# Fitting a minibinder to a sigma-70 family protein

The surface covered by this binder is a hydrophobic patch formed by several helices, bordered by loops with exposed backbone and a stretch of basic side chains. It belongs to a sigma-70 family RNA polymerase sigma factor from Bacilli. All structures and binding changes described here are computational predictions, not experimental observations.

Target sequence: MEIVEIETEKLVRKAKKGNRKALELLLKENYQQMYKTALIYVKNEQDALDVVQETAYKVTMKLDTLKENQYFKTWLIKILIRCAYDVLDKKKPVEDLNQVSQTKFSSESENPNQQQIEHLTLFEAIEKLPLNYQNVVILFYFQDFSIKEIATIVMYPEGTVKYNLHEARKTLKKLLGGAE

Starting minibinder, 75 residues: MEEKFKKFKKKQDKKFNKIPPEKRPSEKLKMMRDFIKNLDDDEDEKNEENRLTFRWGLYQVLELDLEEKKEKKKQ

This is the structural model for those sequences.
Amino acid sequence: MEIVEIETEKLVRKAKKGNRKALELLLKENYQQMYKTALIYVKNEQDALDVVQETAYKVTMKLDTLKENQYFKTWLIKILIRCAYDVLDKKKPVEDLNQVSQTKFSSESENPNQQQIEHLTLFEAIEKLPLNYQNVVILFYFQDFSIKEIATIVMYPEGTVKYNLHEARKTLKKLLGGAE
Amino acid sequence: MEEKFKKFKKKQDKKFNKIPPEKRPSEKLKMMRDFIKNLDDDEDEKNEENRLTFRWGLYQVLELDLEEKKEKKKQ
């Protein structure tokens, strides 16, 4: 039974009508999820607080753009992830941007990470995944979202999310185990 | 649910507190590697214990990374 989700929809409706206390309760109810998600992306407590604050601001400004109130949580996390990326982009020096635009598409025959693969932590292995695989792994395992909710967040069909999770697990097995 | 994860984490903490502190990172890494190697793809989305274990592994590494950044900030 989805009694908690019905309460969220009612709070969203009231907040859209200008009820300040309903908006405050919405944000308070979701604070832990926002903070933990931000923390996994930015890996810095101060930056995670900045992401949460910016997300709360944007939710206040954009709440009327939410077409169906029942999707508030996935809509919220979508905004949060964008805010997290914005923080990461601000903290990346010109060096990091140069690496993305200037690096080393020619390094495919070289694998400088090859010797480090044998000792990777789970998080380091996840960071080696393509970004679309990283997002679904984090959302599924760390934030406990359903496949349907993840599909809404990343804007992919559910089948694609399932496929990305499958391929991500397969790749993680290779990175952490060294063999199939 | 957050409460189930708190219980799971407490159980894991008790398990690893029996291990010398300097060996805990490598033993946690070994546990997570074994977990991932044996992870069955089927029905994983409904396997709560697998999701709790995976989540726990992410927390362990995330906490360690944050402490390292604090040390480097002093230098």
């Amino acid at each position: 039974m989805e009694i908690v989700e019905i309460e969220t929809e009612k709070l969203v409706r009231k907040a859209k009508k200008g009820n300040r206390k309903a908006l405050e309760l919405l944000l308070k109810e979701n604070y832990q999820q926002m903070y933990k998600t931000a923390l996994i992306y930015v890996k810095n407590e101060q930056d995670a607080l900045d992401v949460v604050q910016e997300t709360a601001y944007k939710v206040t400004m954009k709440l009327d753009t939410l077409k169906e109130n029942q999707y508030f949580k996935t809509w919220l996390i979508k905004i949060l992830i964008r805010c997290a990326y914005d923080v990461l982009d601000k903290k990346k020096p010109v060096e990091d941007l140069n690496q993305v635009s200037q690096t080393k598409f020619s390094s495919e025959s070289e694998n400088p990470n090859q010797q480090q693969i044998e000792h990777l932590t789970l998080f380091e292995a996840i960071e080696k995944l393509p970004l679309n695989y990283q997002n679904v792994v984090i959302l599924f395992y760390f934030q406990d979202f359903s496949i349907k909710e993840i599909a809404t967040i990343v804007m992919y069909p559910e089948g694609t999310v399932k496929y990305n999770l499958h391929e991500a697990r397969k790749t993680l097995k290779k990175l952490l185990g060294g063999a199939e | 649910m957050e409460e189930k994860f708190k219980k799971f984490k407490k159980k894991q903490d008790k398990k690893f507190n029996k291990i010398p502190p300097e060996k805990r990172p490598s033993e946690k890494l070994k546990m997570m590697r074994d977990f991932i190697k044996n992870l069955d793809d089927d029905e994983d989305e409904k396997n709560e214990e697998n999701r709790l274990t995976f989540r726990w592994g992410l927390y362990q590494v995330l906490e360690l990374d944050l402490e390292e950044k604090k040390e480097k900030k002093k230098q």

The binder meets the target with helix 2, helix 3 and the loop between them. Each variant is made from the best design so far and compared with it.

## E45F+F54Y+R55M

Binding with E45F+F54Y+R55M is predicted to worsen sharply. In the starting design, binder F54 sits among target L122, I126, V137, Y141 and L172. Binder E45 lies against target F140 and I147, and binder R55 hydrogen-bonds to the backbone of target F142. A tyrosine hydroxyl may be costly in so nonpolar a pocket, but the variant cannot be placed reliably, and no single change can be blamed.

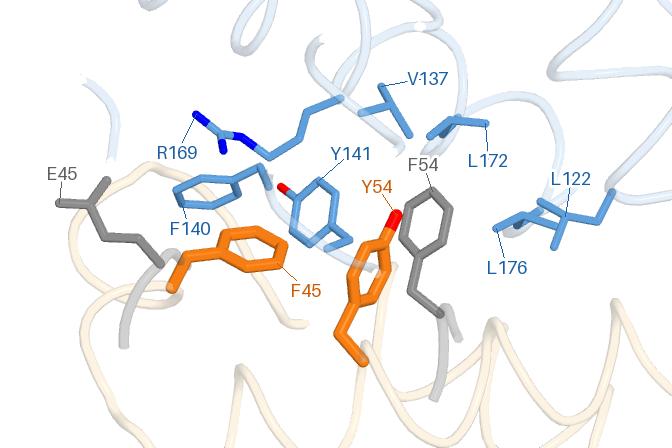
Binder F54Y and E45F are shown near target L122, F140 and Y141, with old side chains gray, new ones orange and target residues blue. Here and below, any dashes link polar atoms that lie close in one sampled model; a bond that most other predictions lack is treated as absent in the text.

## R33A+L66E

In the model, R33A+L66E appears to be neutral. On binder helix 2, alanine keeps R33's contact with target L176 but loses its hydrogen bond to the backbone of target E118. On helix 3, glutamate gives up L66's packing against target L39. These losses may be minor or somehow offset, and the starting design stays.

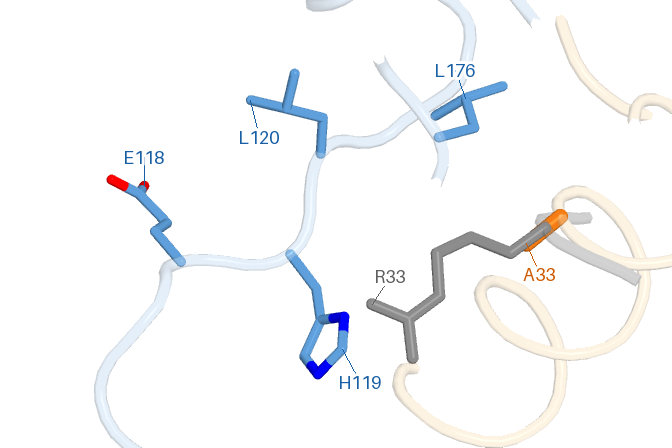
Binder R33A is shown beside target E118, H119, L120 and L176.

## R33M

If R33M is made, binding is expected to be poorer. Methionine is long and flexible but cannot donate arginine's hydrogen bond to the backbone of target E118. That explanation is tentative, since the variant's placement is uncertain and alanine is tolerated here alongside L66E.

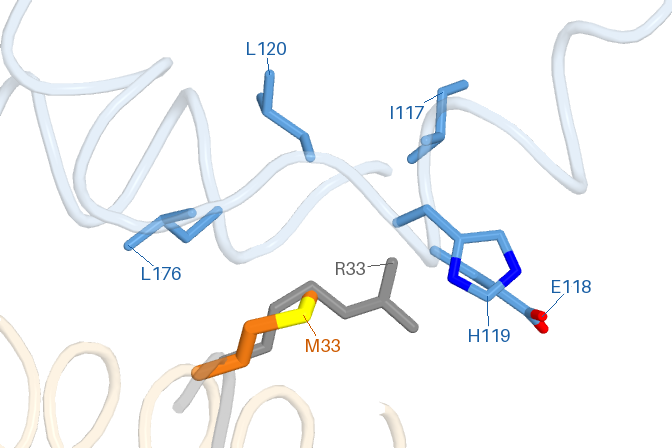
Binder R33M is shown with target residues I117 to L120 and L176.

## D41P

D41P seems to help predicted binding and is carried forward. In the binder loop, aspartate touches only target H166. Proline also packs against target K170 and K173 and makes a backbone hydrogen bond to target R169, so its ring may hold the loop in a shape that suits this helix. Elsewhere, binder K70 gains a salt bridge with target E45.

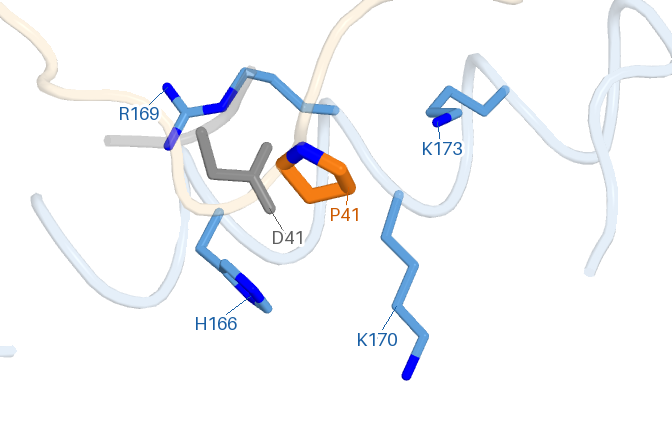
Binder D41P is shown against target H166, R169, K170 and K173.

## L39Y

Once L39Y is made, the modelled interaction is undermined. This binder loop residue keeps its backbone hydrogen bond to target K173, but its packing moves from target R169 to K173. Binder I36 also loses target L122 and L172. The larger ring may displace neighboring hydrophobic packing, at a cost that a new salt bridge between binder D44 and target R169 does not repay.

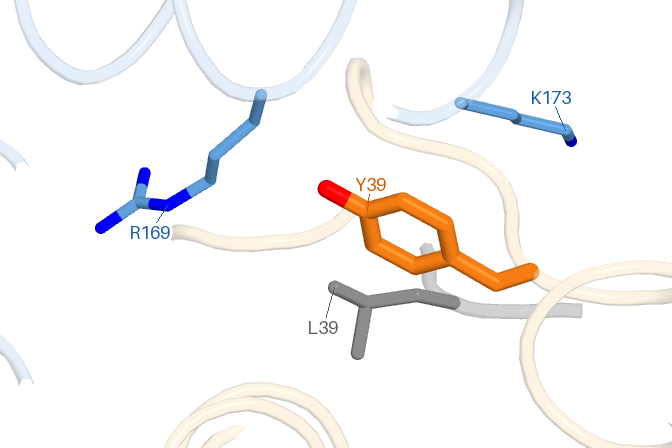
Binder L39Y is shown beside target R169 and K173.

## R33L

The prediction for R33L is unfavorable. In the best design so far, binder R33 hydrogen-bonds to the backbone of target E118, L120 and L176. Leucine retains only the packing against L176, probably because a hydrocarbon side chain has nothing to offer exposed carbonyl groups.

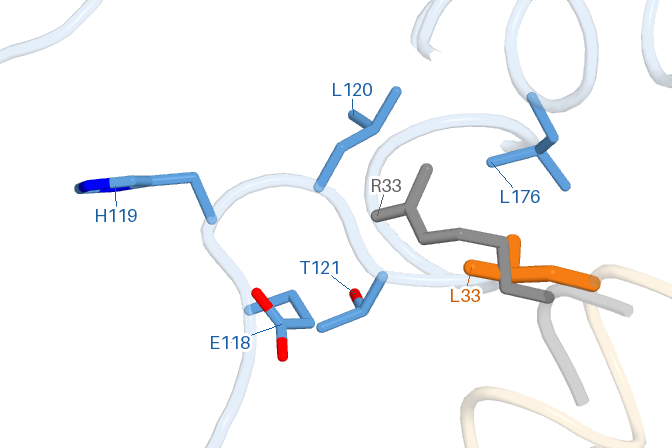
Binder R33L is shown with target residues E118 to T121 and L176.

## R33H+E45Q

Binding with R33H+E45Q is predicted to worsen. Histidine rests against target E118 and L176 without reproducing arginine's backbone hydrogen bonds, while binder Q45 keeps the contact with target F140. The shorter reach of histidine is a plausible cause, though the changes are not tested separately.

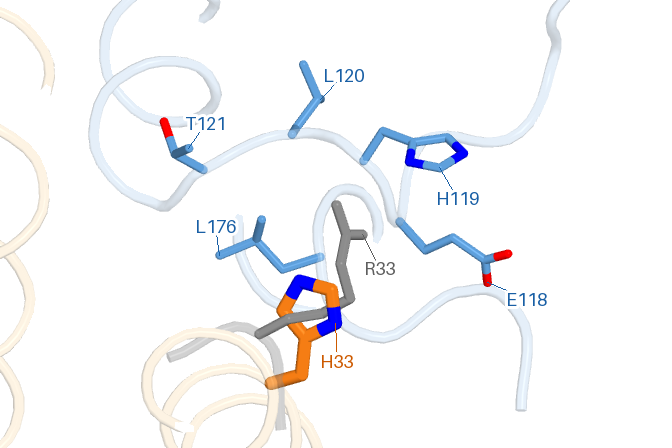
Binder R33H is shown near target E118, L120 and L176.

## V61Q

In the model, V61Q appears to boost binding, and it joins D41P. On binder helix 3, valine touches only target F123, whereas glutamine also reaches target T121. A longer side chain with a polar tip seems suited to this edge of the hydrophobic patch, where the target loop offers hydrogen-bonding partners.

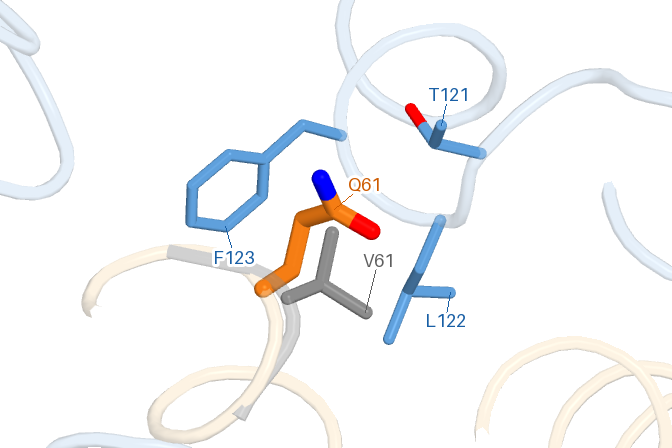
Binder V61Q is shown beside target T121, L122 and F123.

## R33S

If R33S is made, binding is expected to be poorer. Serine only grazes target L176, and the hydrogen bonds to the backbone of target E118, L120 and L176 disappear. Polarity alone is apparently insufficient when the side chain cannot span the gap.

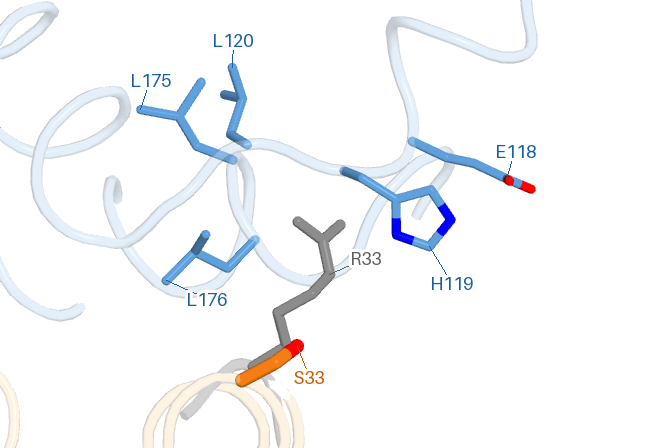
Binder R33S is shown with target E118, L120, L175 and L176.

## P41L+F54T

P41L+F54T seems to hurt predicted binding severely, and the variant has no dependable bound arrangement. It removes both the proline beside target H166, K170 and K173 and the aromatic ring among target L122, V137, Y141 and L172. A looser loop, an underfilled pocket or both could be responsible.

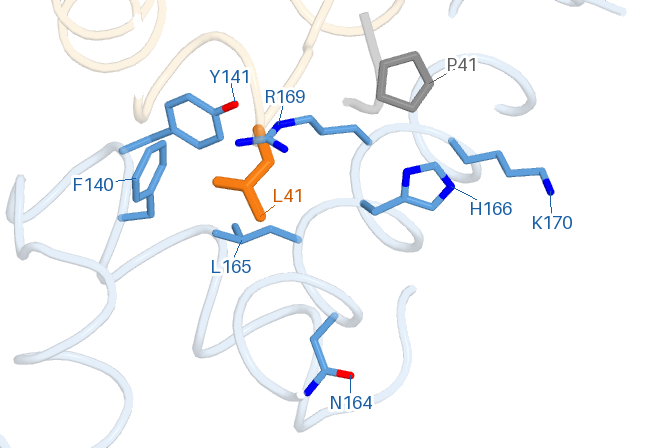
Binder P41L, with the variant laid onto the earlier design's pose, is shown near target H166, R169 and K170.

## K37W+Y59Q

Once K37W+Y59Q is made, the modelled interaction is greatly weakened. On binder helix 2, tryptophan packs against target K173 but loses K37's backbone hydrogen bond to it and its contact with target G177. On helix 3, glutamine scarcely reaches target K36 and F142, against which tyrosine rests. Binder L39 and P41 also exchange some contacts, suggesting that the disturbance extends into the loop.

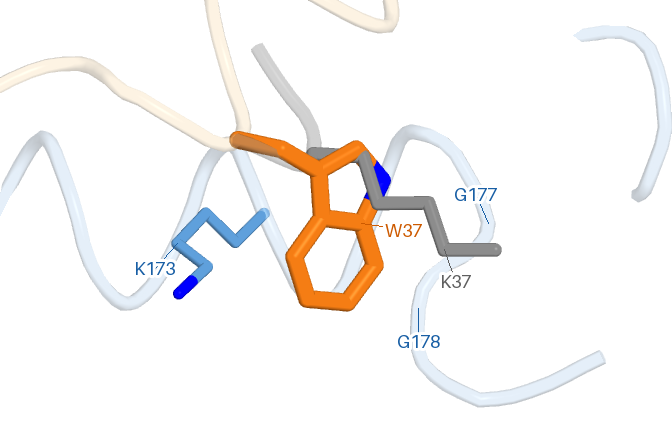
Binder K37W is shown beside target K173, G177 and G178.

## N50M+R51A+D65G

The prediction for N50M+R51A+D65G, all on binder helix 3, is strongly unfavorable. Alanine still touches target Y141 but loses R51's salt bridge with target D144 and its hydrogen bonds to the backbone of target F140 and F145. Methionine picks up target R169, while glycine loses a faint contact with target F123 and may destabilize the helix. The lost arginine is a likely contributor, though its share is unresolved.

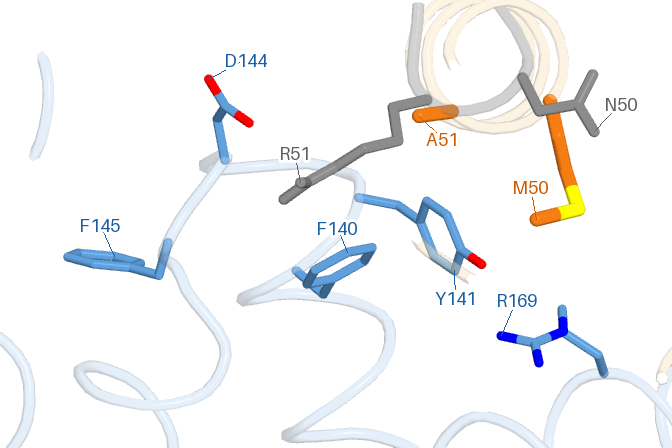
Binder R51A and N50M are shown with target F140, Y141, D144, F145 and R169.

## P25R+L62I

Binding with P25R+L62I is predicted to improve, and both changes are kept. On binder helix 3, isoleucine retains target F123 and trades target L39 for K36, I40 and F142, suggesting that its branching fits this surface better. Binder position 25 has no lasting target contact before or after, although removing proline might benefit helix 2. Either change could account for the gain.

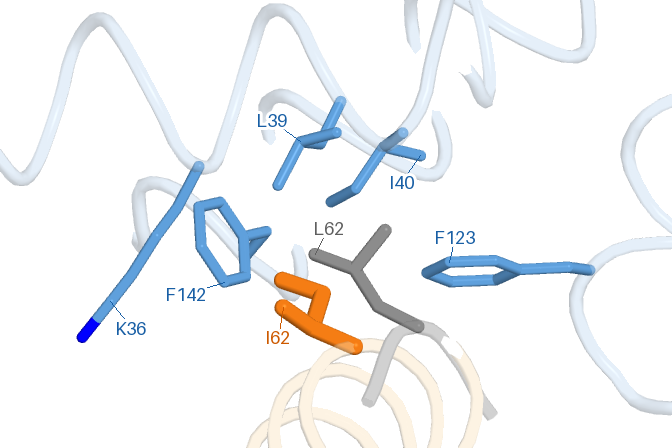
Binder L62I is shown among target K36, L39, I40, F123 and F142.

## K28W+G57L+L66E

In the model, K28W+G57L+L66E appears to boost binding, and all three changes carry forward. On binder helix 2, tryptophan reaches target T121 and L122 where lysine makes no steady contact, and nearby binder M32 gains target T121, L122 and L176. Binder position 57 still only brushes target L122, though leucine favors a helix more than glycine does. Binder position 66 loosens its contact with target E45. The added hydrophobic packing is a plausible explanation, but no change is isolated.

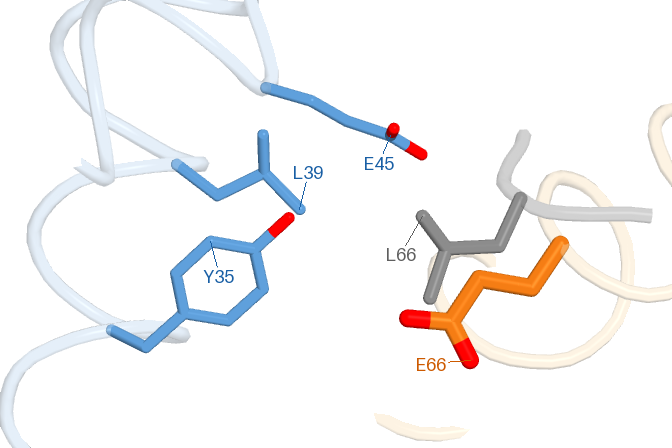
Binder L66E is shown near target Y35, L39 and E45.

## W28Y+R55K

If W28Y+R55K is made, binding is expected to be comparable, so the best design so far stays. Tyrosine loses target T121 and only skims target L122. Lysine keeps packing against target F142 but loses the hydrogen bond to its backbone and the contact with target Y141. The contacts do not explain why these losses cost so little.

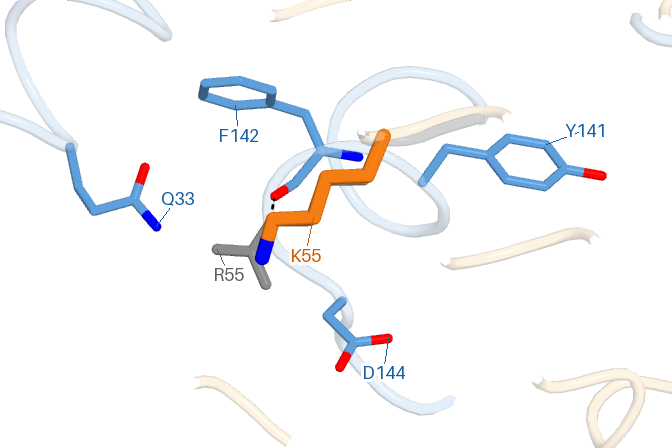
Binder R55K is shown with target Q33, Y141, F142 and D144.

## F54S

F54S seems to hurt predicted binding greatly. Serine keeps contact with target Y141 but cannot reach target L122, V137 or L172. This single change shows the weight of binder position 54, where a small polar group presumably leaves the hydrophobic pocket unfilled.

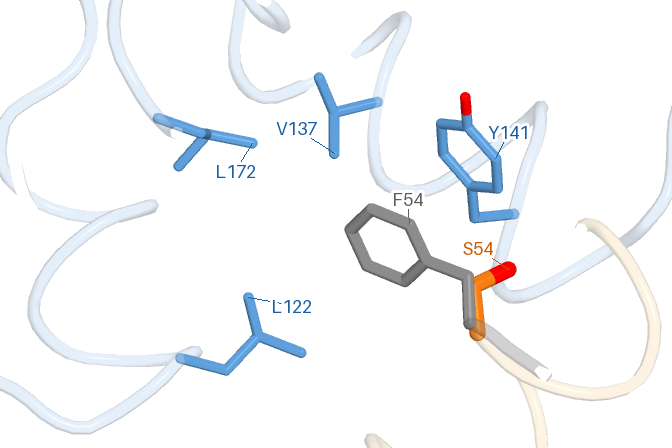
Binder F54S is shown among target L122, V137, Y141 and L172.

## R51Q

Once R51Q is made, the modelled interaction is undermined. Glutamine still lies against target F140, but the salt bridge with target D144, the packing on target Y141 and the hydrogen bonds to the target backbone are gone. The site appears to need arginine's combination of charge and reach.

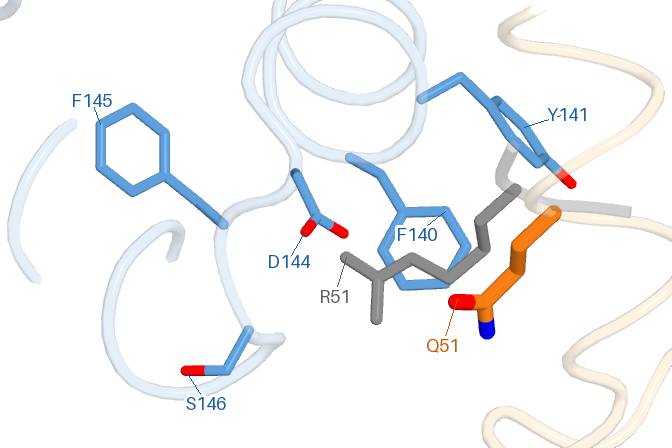
Binder R51Q is shown beside target F140, Y141, D144 and F145.

## L39Q+L57V+E66N

The prediction for L39Q+L57V+E66N is strongly unfavorable. Glutamine keeps the backbone hydrogen bond to target K173 but loses leucine's packing on target R169, and binder P41 loses its hold on target H166 and K173. Valine packs against target L122, while asparagine makes no steady contact. A disturbed binder loop may explain the decline, although the helix 3 changes could contribute.

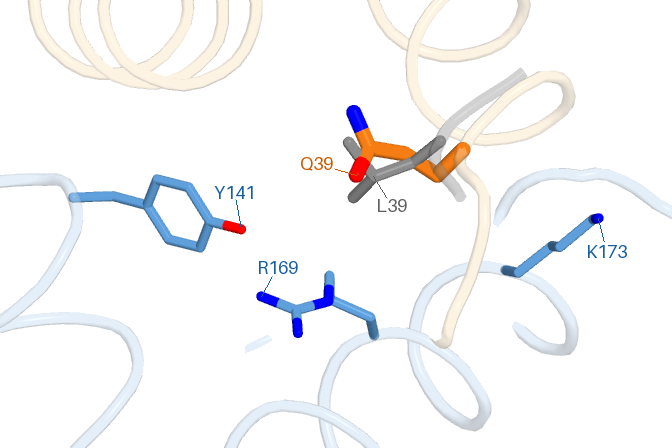
Binder L39Q is shown near target Y141, R169 and K173.

## The resulting design

The best design overall is the K28W+G57L+L66E variant, which also carries P25R, D41P, V61Q and L62I. It is predicted to bind far better than the start, and its interface is modelled with confidence.

Final sequence: MEEKFKKFKKKQDKKFNKIPPEKRRSEWLKMMRDFIKNLDPDEDEKNEENRLTFRWLLYQQIELDEEEKKEKKKQ

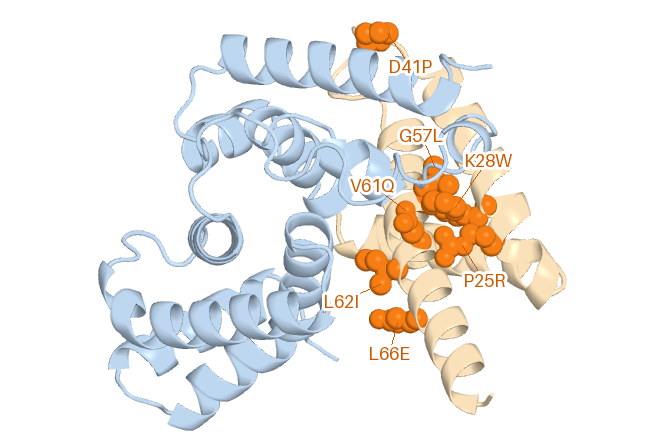
The whole final complex is shown with the target pale blue, the binder pale orange and side chains that differ from the start as orange spheres.

## What this target wants from a binder

The predictions favor a hydrophobic center with long polar side chains at its rim. At the center, binder F54 fills the pocket formed by target L122, V137, Y141 and L172, and every variant that replaces it fares far worse. At the rim, binder R51 pairs with target D144 and the nearby backbone, while binder R33 reaches the backbone of target E118, L120 and L176. Every single change at position 33 weakens predicted binding, although alanine combined with L66E is neutral. Glutamine is preferred to valine at binder position 61, where the final model shows hydrogen bonds to target T121 and the backbone of target L122 and F123.

In the binder loop, the predictions favor P41 and L39 against the target helix from H166 to K173. Binder W28 and I62 extend the hydrophobic packing, but their support comes from combined changes, and tyrosine at 28 is tolerated together with lysine at 55.

The changes to avoid, by these predictions, are a small or polar residue at binder position 54, shorter or uncharged replacements for the arginines at 33 and 51, and tyrosine at 39. Combinations that unsettle the loop's backbone hydrogen bonds, such as K37W+Y59Q, are also disfavored, even when they add contacts elsewhere.